# An antibody Fv against an SCP2 domain-containing protein

The target is an SCP2 domain-containing protein from Evansella.

Target sequence: MHELLLASVNRIRKSIHMNELVDKAFINVCFICDEEQWIVRFNGQNIDIESVKDTVGDVIIEGDIESLRLLLQGEDFLISMKKRGELGVSGQLKDLLLLESLLYLSKNFR

Starting Fv, numbered sequentially along its heavy (H:) and light (L:) chains: VH: QVQLVQSGAEVKKPGASVKVSCKASGYTFTNLTIHWVRQAPGQGLEWMGYISIEDGETKYNEKFKGKATMTSDTSASTAYMELSSLRSDDTAVYYCARTRGENPKKMYWGQGTTVTVSS VL: DIVMTQSPSTLSASVGDRVTITCKASQSISSDLAWYQQKPGKAPKLLISDATSLRSGVPSRFSGSGSGTEFTLTISSLQPDDFATYFCQQTYDWPLTFGQGTKLEIK

Computed backbone of the complex, before any changes:
């Protein structure tokens, strides 16, 4: 899971056209797959990734590795995946939409 | 990590009603759907319907429309099912089970609530 | 409603046996089938989803196969803990429906 998270964060970091969106992103996102838990902390342009034991964050996302891959690679939409039940999701709608934008727009960057 | 805990056993007379509760605890996500399934003594499983905890959306098995009423308390992460006009053939174990969102595929079950209807 | 028919209704077997339980749908349900194990006085426990996907923590002696209208649950080497009733469930269309159950008994 760490490699997927790192690849996704690096893609966001390299997306110059998203700088205003990233600058306004202040959310902690906890990703859970099996027994692994990782937090991605968006603090504007300062984004970090950490393995954690406690389930905490503004957004919490749980799923199997293939569902998380689709989300993290920007190949599907967080809100739609939540509705279909492909991911377990906790968080305010504003934070979910922000995360969805960060993940999707970084992949489909023009 | 979501645990479902149901209310205790009930003994009722014909014509009464009963309300069974299903509380989700250890809760880490909000797209929780609660299904109700009945099992009469020595019988198989019958799906009764579902309720979405987040928005209260319901779907009923046609067989149980008018018999069962499903409600929820989103702030308490609790689903309820009320059975009206009880008859002896309503005697069963009533399970709640959870799924995520619209996906019906992976049910994780509560402990069951025995409802006994006898005169 | 999609009718799910299990066979056999009762199966007697010994520890170490290979057992197969069949579930037949009244119409194609693609691979949208789950298998549940239920012991007396207990809630059903998920074994397999999407016809073949084994739940984490379920022993590898359990396997599922099939698509369309016919599905099988196989236990490759029966253990004492496996004596229970097994249910299939279609997850293709509403209302969700279950097979009648197969009681697996010690011979």
């Amino acid at each position: 899971m760490h490699e997927l998270l790192l690849a996704s964060v690096n893609r966001i970091r390299k997306s110059i056209h998203m700088n205003e969106l990233v600058d306004k992103a202040f959310i902690n996102v906890c990703f859970i797959c099996d027994e692994e838990q990782w937090i991605v902390r968006f603090n504007g342009q300062n984004i970090d990734i950490e393995s954690v034991k406690d389930t905490v964050g503004d957004v919490i996302i749980e799923g199997d590795i293939e569902s998380l891959r689709l989300l993290l690679q920007g190949e599907d939409f967080l809100i739609s995946m939540k509705k279909r039940g492909e991911l377990g999701v906790s968080g305010q709608l504003k934070d979910l939409l922000l995360l969805e934008s960060l993940l999707y727009l970084s992949k489909n960057f023009r | 990590q979501v645990q479902l805990v149901q209310s205790g056993a009930e003994v009722k007379k014909p014509g009464a009603s009963v309300k069974v509760s299903c509380k989700a605890s250890g809760y880490t996500f909000t797209n929780l759907t609660i299904h109700w399934v009945r099992q009469a003594p020595g019988q198989g499983l019958e799906w009764m319907g579902y309720i979405s905890i987040e928005d209260g959306e319901t779907k009923y098995n046609e067989k149980f429309k008018g018999k069962a009423t499903m409600t929820s308390d989103t702030s308490a992460s609790t689903a309820y099912m009320e059975l009206s006009s009880l008859r002896s053939d309503d005697t069963a174990v009533y399970y709640c089970a959870r799924t995520r969102g619209e996906n019906p595929k992976k049910m994780y079950w509560g402990q069951g609530t025995t409802v006994t209807v006898s005169s | 409603d999609i009718v799910m028919t299990q066979s056999p209704s009762t199966l007697s077997a010994s520890v170490g046996d290979r057992v197969t339980i069949t579930c037949k749908a009244s119409q194609s349900i693609s691979s949208d089938l789950a298998w549940y194990q239920q012991k007396p006085g207990k809630a059903p426990k998920l074994l397999i989803s999407d016809a073949t996907s084994l739940r984490s923590g379920v022993p590898s002696r359990f396997s599922g196969s099939g698509s369309g209208t016919e599905f099988t649950l196989t236990i490759s080497s029966l253990q004492p803990d496996d004596f229970a009733t097994y249910f299939c469930q279609q997850t293709y269309d509403w209302p969700l429906t279950f097979g009648q159950g197969t009681k697996l008994e010690i011979k």

All structures and binding changes described here are computational predictions, not measurements.

## The heavy-chain loops and target residues 82 to 90

Once valine is introduced in place of H:Arg100, the predicted interaction with the target weakens. In the starting design, this CDR-H3 arginine forms a salt bridge with target Glu62, hydrogen-bonds to the backbone of Gly85, and lies against Gly85, Leu87 and Gly88. The candidate cannot be placed reliably on the target, perhaps because valine is too short to cover that surface. The starting design remains the running best.

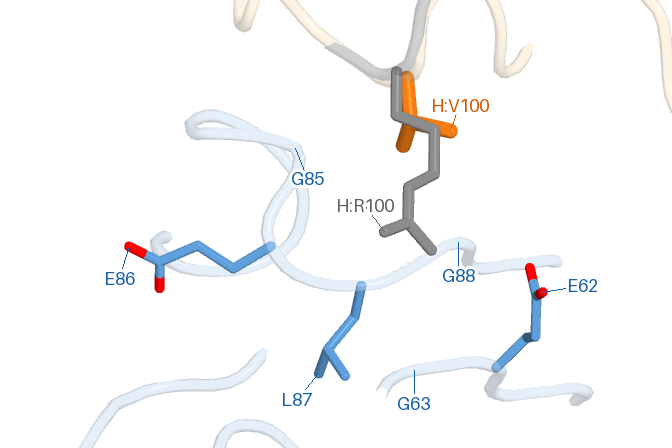
Valine (orange) in place of H:Arg100 (gray), overlaid on the earlier pose near target Glu62, Gly85, Leu87 and Gly88 (blue). These views use one predicted model apiece and draw its polar contacts as dashes; the discussion ignores those that don't recur across predictions.

With phenylalanine in place of H:Thr30, the modelled complex seems about as tightly bound. This CDR-H1 position keeps its main-chain hydrogen bond to the backbone of Val89, in a target strand. The threonine hydroxyl's bond to that backbone is lost, while the ring gains contact with Ser90. The exchange appears roughly even, and threonine stays.

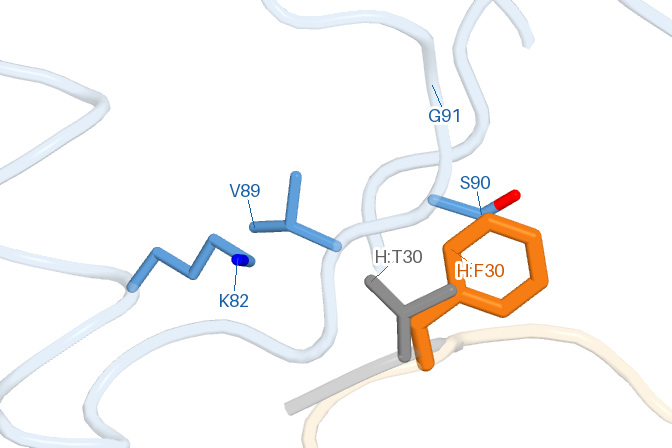
Phenylalanine in place of H:Thr30, beside target Val89, Ser90 and Gly91.

Per the model, histidine in place of H:Asn31 probably impairs recognition of the target. The asparagine, also in CDR-H1, hydrogen-bonds to the backbone of target Lys82, Leu87 and Val89 and rests against Lys82. Histidine can donate and accept hydrogen bonds too, but its ring presumably cannot match the geometry of the amide. No dependable binding arrangement emerges, and the mutation is dropped.

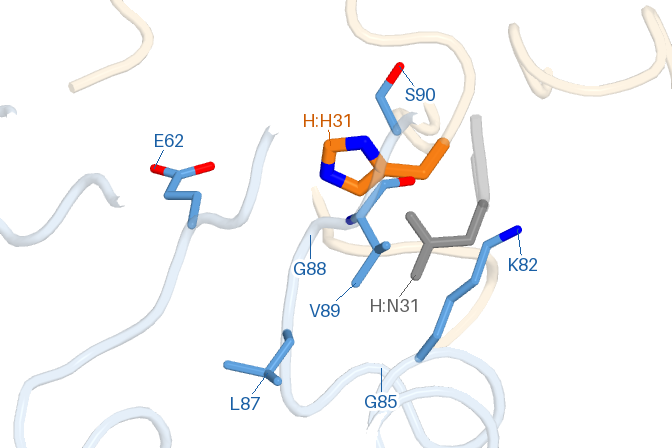
Histidine in place of H:Asn31, among target Lys82, Leu87 and Val89.

## CDR-H3 at the end of the target helix

Once lysine stands in place of H:Gly101, the computed interaction weakens. The glycine only grazes target Lys82, Lys83 and Gly85, where a helix gives way to a loop. The candidate's position is uncertain, but a long, positive side chain could suffer both crowding and repulsion beside those lysines. Glycine is retained.

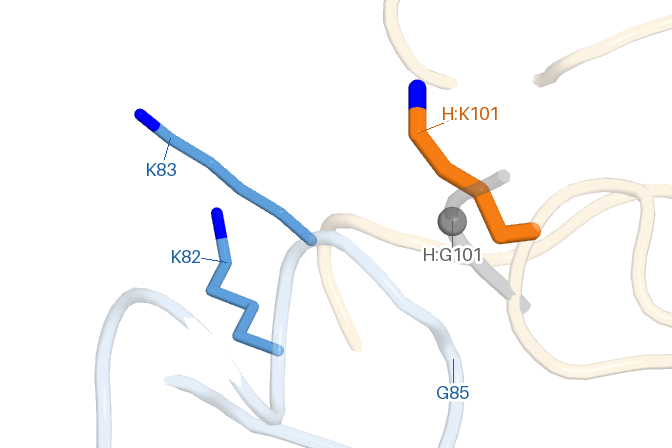
Lysine in place of H:Gly101, near target Lys82, Lys83 and Gly85.

With glutamine in place of H:Glu102, the predicted complex seems to hold about as well. Both residues lean on target Lys83 and share a backbone-to-backbone hydrogen bond with it. Neither contact requires a negative charge, which may be why the neutral amide serves equally. The running best is unchanged.

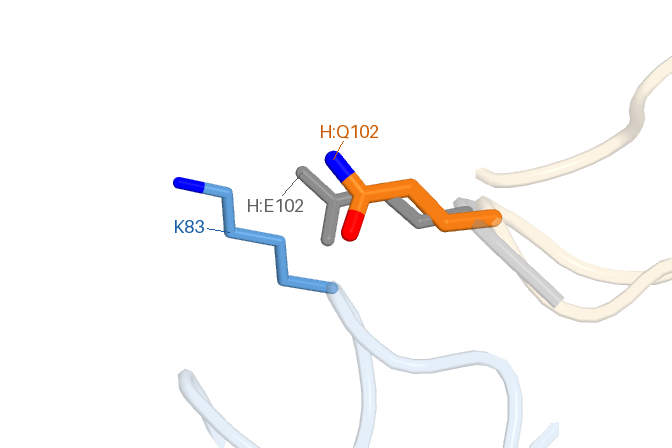
Glutamine in place of H:Glu102, next to target Lys83.

According to the model, proline in place of H:Gly101 probably impairs recognition. Glycine's glancing approach to the target helix gives way to a complex with no well-defined arrangement. Proline restricts the backbone and removes its amide hydrogen, so it may disturb the shape that CDR-H3 needs. It is not kept.

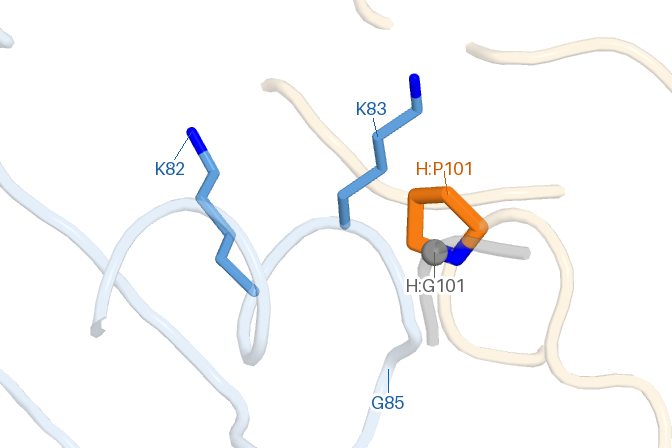
Proline in place of H:Gly101, overlaid on the earlier pose by target Lys82, Lys83 and Gly85.

Once asparagine is introduced in place of H:Arg100, the predicted interaction persists at about the same strength. Asparagine still covers target Gly85, Leu87 and Gly88, but gives up the Glu62 salt bridge and the hydrogen bond to Gly85. Elsewhere, H:Asn103 gains a hydrogen bond to the Gly85 backbone, and L:Ser56 comes against target Asp34. These gains may offset the losses, and the salt bridge appears dispensable. Arginine stays in the running best.

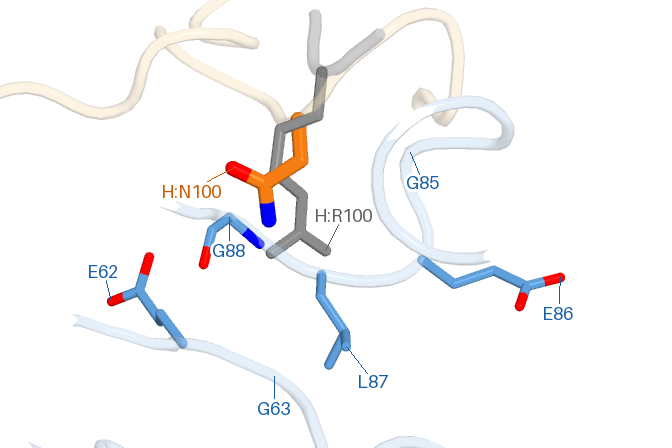
Asparagine in place of H:Arg100, with target Glu62, Gly85, Leu87 and Gly88.

With aspartate in place of H:Gly101, the modelled complex seems more loosely bound. A negative charge might look well suited to the target lysines that glycine brushes, yet the candidate finds no reliable placement and is set aside. Since both charges fare poorly here, size or the cost of burying a charged group may matter more than sign.

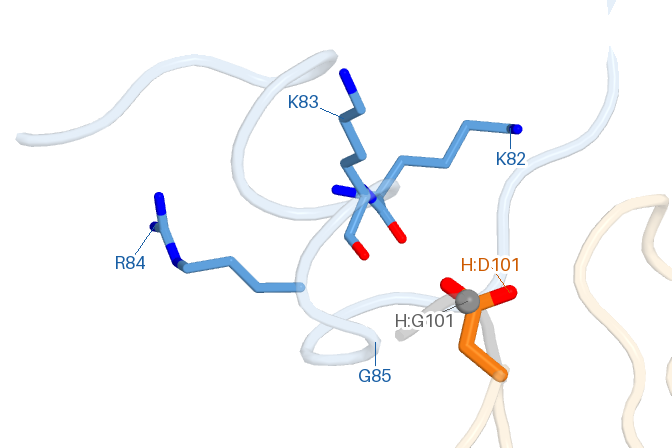
Aspartate in place of H:Gly101, facing target Lys82, Lys83, Arg84 and Gly85.

Per the model, phenylalanine in place of H:Gly101 probably weakens recognition as well. This candidate also lacks a trustworthy bound structure, so its contacts are unknown. The ring is uncharged, which suggests that bulk is itself a problem where glycine skims the target. Glycine again stays.

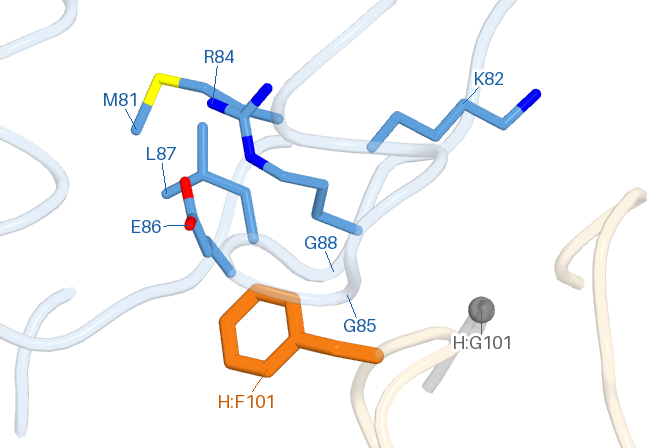
Phenylalanine in place of H:Gly101, overlaid on the earlier pose near target Met81, Lys82, Gly85 and Leu87.

## The target strand and its flanking loops

Once aspartate is introduced in place of H:Thr30, the predicted interaction strengthens. The main-chain pairing with target Val89 survives, although threonine's side-chain bond to it goes. Aspartate rests against Ser90, hydrogen-bonds to that residue through its own backbone, and reaches the backbone of Gly91 with its side chain. A carboxylate is a good acceptor for a backbone amide, and the longer run of contact along the strand plausibly explains the gain. This candidate becomes the running best.

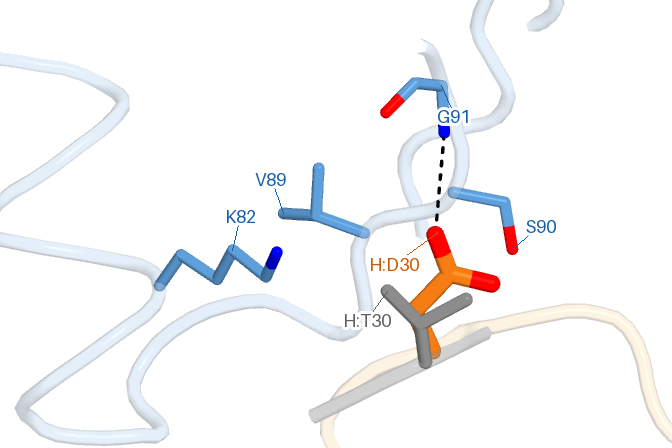
Aspartate in place of H:Thr30, alongside target Lys82, Val89, Ser90 and Gly91.

With isoleucine in place of H:Arg100, the computed complex seems about as tightly bound as the new running best. Isoleucine touches target Gly85 and Gly88 but loses Leu87 and the Glu62 salt bridge. Meanwhile H:Asp30 gains a salt bridge with target Lys82, which may compensate. The mutation is not carried forward.

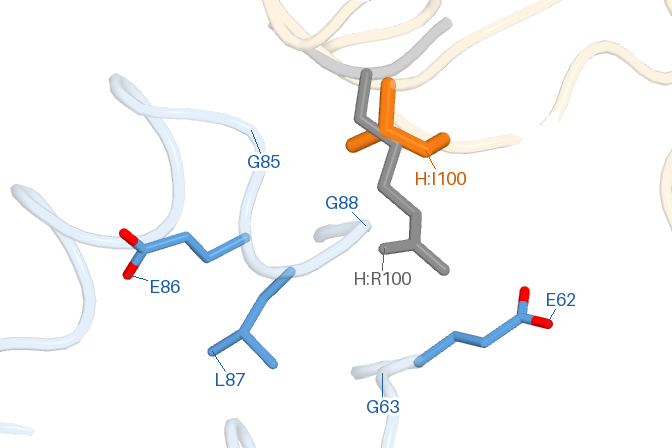
Isoleucine in place of H:Arg100, near target Glu62, Gly85, Leu87 and Gly88.

In the model, serine in place of H:Asn31 impairs recognition severely. Asparagine's amide ties together the backbone of target Lys82, Leu87 and Val89, spanning helix, loop and strand. Serine is polar, but its shorter side chain probably cannot bridge that distance. The candidate has no settled position on the target, and asparagine is retained.

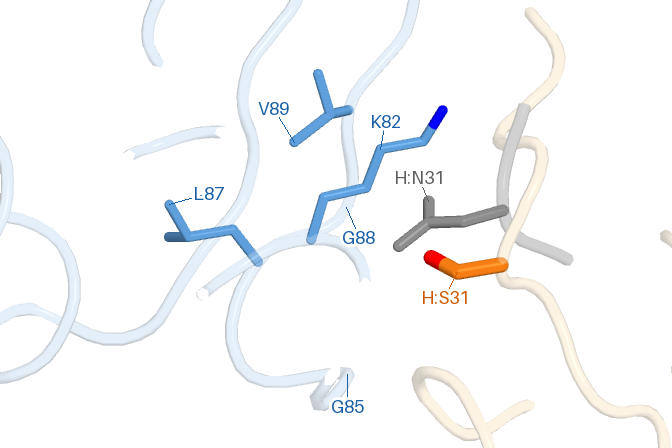
Serine in place of H:Asn31, with target Lys82, Leu87 and Val89.

## The target backbone from Lys82 to Gly91

Once serine stands in place of H:Gly101, the modelled interaction strengthens. Where glycine made only marginal contact, the hydroxyl hydrogen-bonds to the backbone of target Lys82. Serine seems small enough to fit where the larger replacements did not, and it lacks proline's rigidity.

Other contacts shift too, and may contribute. H:Asn103 gains a hydrogen bond to the backbone of target Arg84 and L:Ser56 gains one to target Asp34, while H:Glu102 loses its backbone bond and packing with target Lys83. The running best now carries H:Asp30 and H:Ser101.

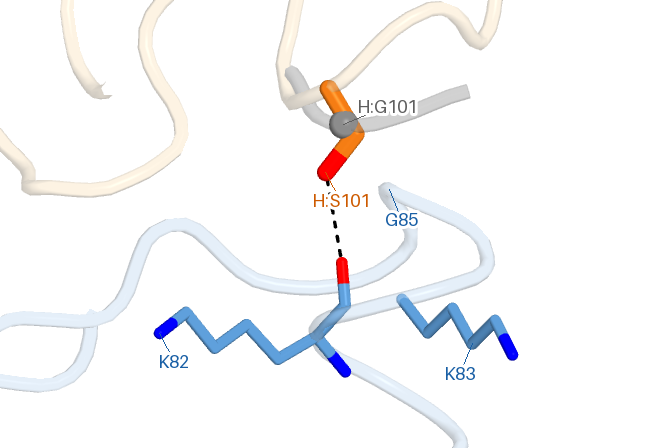
Serine in place of H:Gly101, beside target Lys82, Lys83 and Gly85.

With tyrosine in place of H:Asp30, the predicted complex seems far more loosely bound. Tyrosine preserves the main-chain bond with target Val89 and lies against Ser90 and Gly91, but the hydrogen bond to the Gly91 backbone disappears. H:Asn103 also loses its contact with target Gly85. Phenylalanine earlier only matched threonine, so aromatic packing appears a poor substitute for what aspartate provides. Aspartate stays.

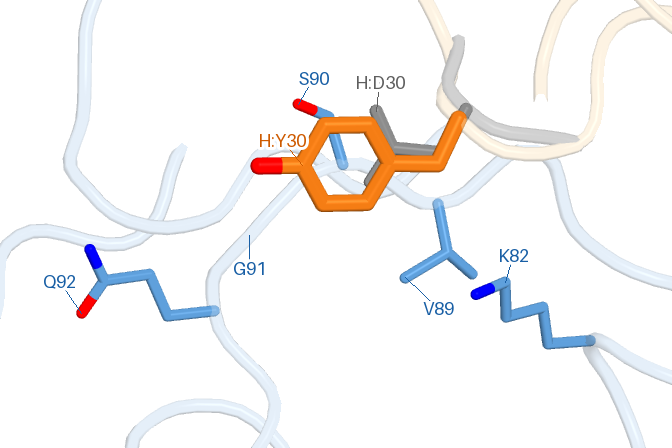
Tyrosine in place of H:Asp30, along target Val89, Ser90, Gly91 and Gln92.

Per the model, arginine in place of H:Asn103 greatly impairs recognition. This CDR-H3 asparagine hydrogen-bonds to the backbone of target Arg84 and sits against Gly85, whereas arginine makes no lasting contact with the target. The bonds from H:Ser101 to target Lys82 and from L:Ser56 to target Asp34 vanish as well. A long, positive side chain near the basic end of the helix may unsettle the whole loop. The mutation is discarded.

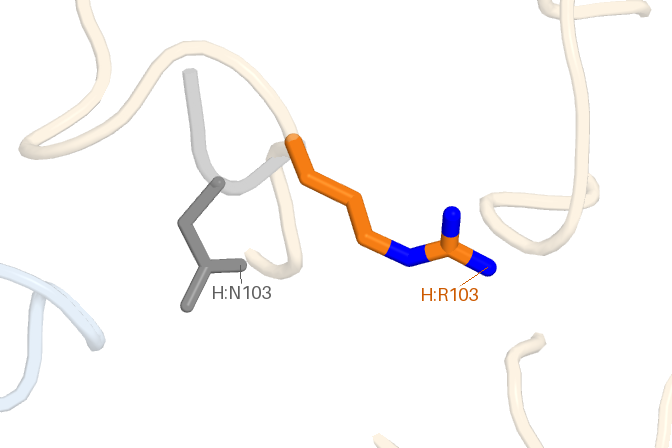
Arginine in place of H:Asn103, with the earlier binder overlaid on the new pose and no target residue near enough to show.

Once leucine is introduced in place of H:Arg100, the computed interaction strengthens. Leucine keeps the packing against target Gly85, Leu87 and Gly88. It gives up the Glu62 salt bridge and a hydrogen bond that arginine makes, in this background, to the Glu86 backbone. H:Asn103 gains a hydrogen bond to the backbone of target Gly85.

Leucine may cover this patch better than the beta-branched valine and isoleucine, while shedding water more easily than arginine or asparagine. That comparison is tentative, because the other replacements were made without H:Ser101. Leucine joins the running best.

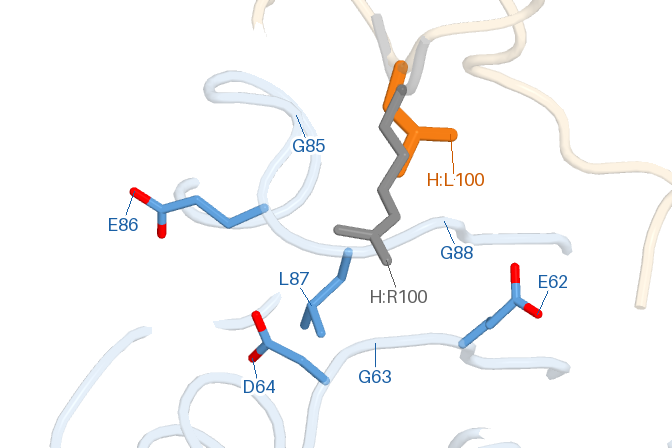
Leucine in place of H:Arg100, near target Glu62, Gly85, Glu86, Leu87 and Gly88.

With glycine in place of H:Asn31, the modelled complex seems much more loosely bound. Glycine has no side chain to bond with the backbone of target Lys82, Leu87 and Val89, and it may also loosen CDR-H1. As with histidine and serine, no reliable bound arrangement is found, which points to a specific need for the amide. Asparagine stays.

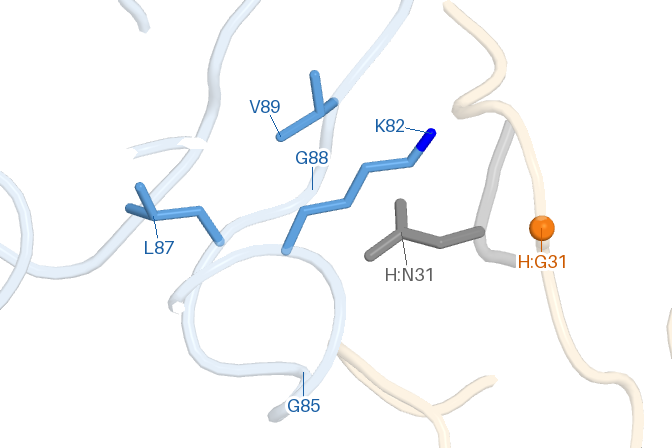
Glycine in place of H:Asn31, overlaid on the earlier pose among target Lys82, Leu87 and Val89.

## The interface as a whole

The best design overall has aspartate in place of H:Thr30, leucine in place of H:Arg100 and serine in place of H:Gly101. It is predicted to bind far better than the starting Fv, and its interface is modelled with confidence.

Final sequences: VH: QVQLVQSGAEVKKPGASVKVSCKASGYTFDNLTIHWVRQAPGQGLEWMGYISIEDGETKYNEKFKGKATMTSDTSASTAYMELSSLRSDDTAVYYCARTLSENPKKMYWGQGTTVTVSS VL: DIVMTQSPSTLSASVGDRVTITCKASQSISSDLAWYQQKPGKAPKLLISDATSLRSGVPSRFSGSGSGTEFTLTISSLQPDDFATYFCQQTYDWPLTFGQGTKLEIK

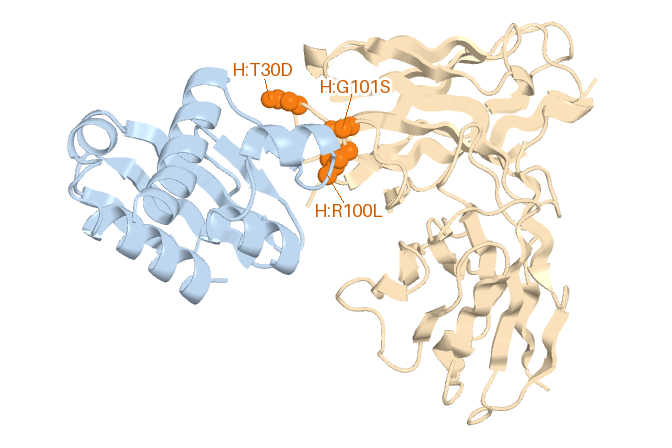
The final complex, with the target in pale blue, the binder in pale orange and the side chains that differ from the start as orange spheres.

The predictions favor a binder that recognizes the target's backbone from Lys82 to Gly91, mostly through compact polar side chains. In CDR-H1, they favor asparagine at H:31 to bridge target Lys82, Leu87 and Val89, and aspartate at H:30 to reach Gly91 while its main chain pairs with Val89. In CDR-H3, they favor leucine at H:100 over target Gly85, Leu87 and Gly88, serine at H:101 for the Lys82 backbone, and asparagine at H:103 for the backbone of Arg84 and Gly85.

Around this core, H:Phe29 lies against target Glu62, Gly88 and Val89, and H:Tyr27 touches target Thr55. H:Lys106 forms a salt bridge with target Asp64, and L:Ser56 hydrogen-bonds to target Asp34. These positions were not varied, so their preferences are unknown.

Charge appears unnecessary at H:100 and, in the starting background, at H:102. The predictions count against replacing H:Asn31, against large, charged or rigid residues at H:101, and against valine at H:100, arginine at H:103 and tyrosine in place of H:Asp30. At the polar positions, added bulk brings no predicted benefit, and the favored side chain is one just long enough to hydrogen-bond with the target's backbone.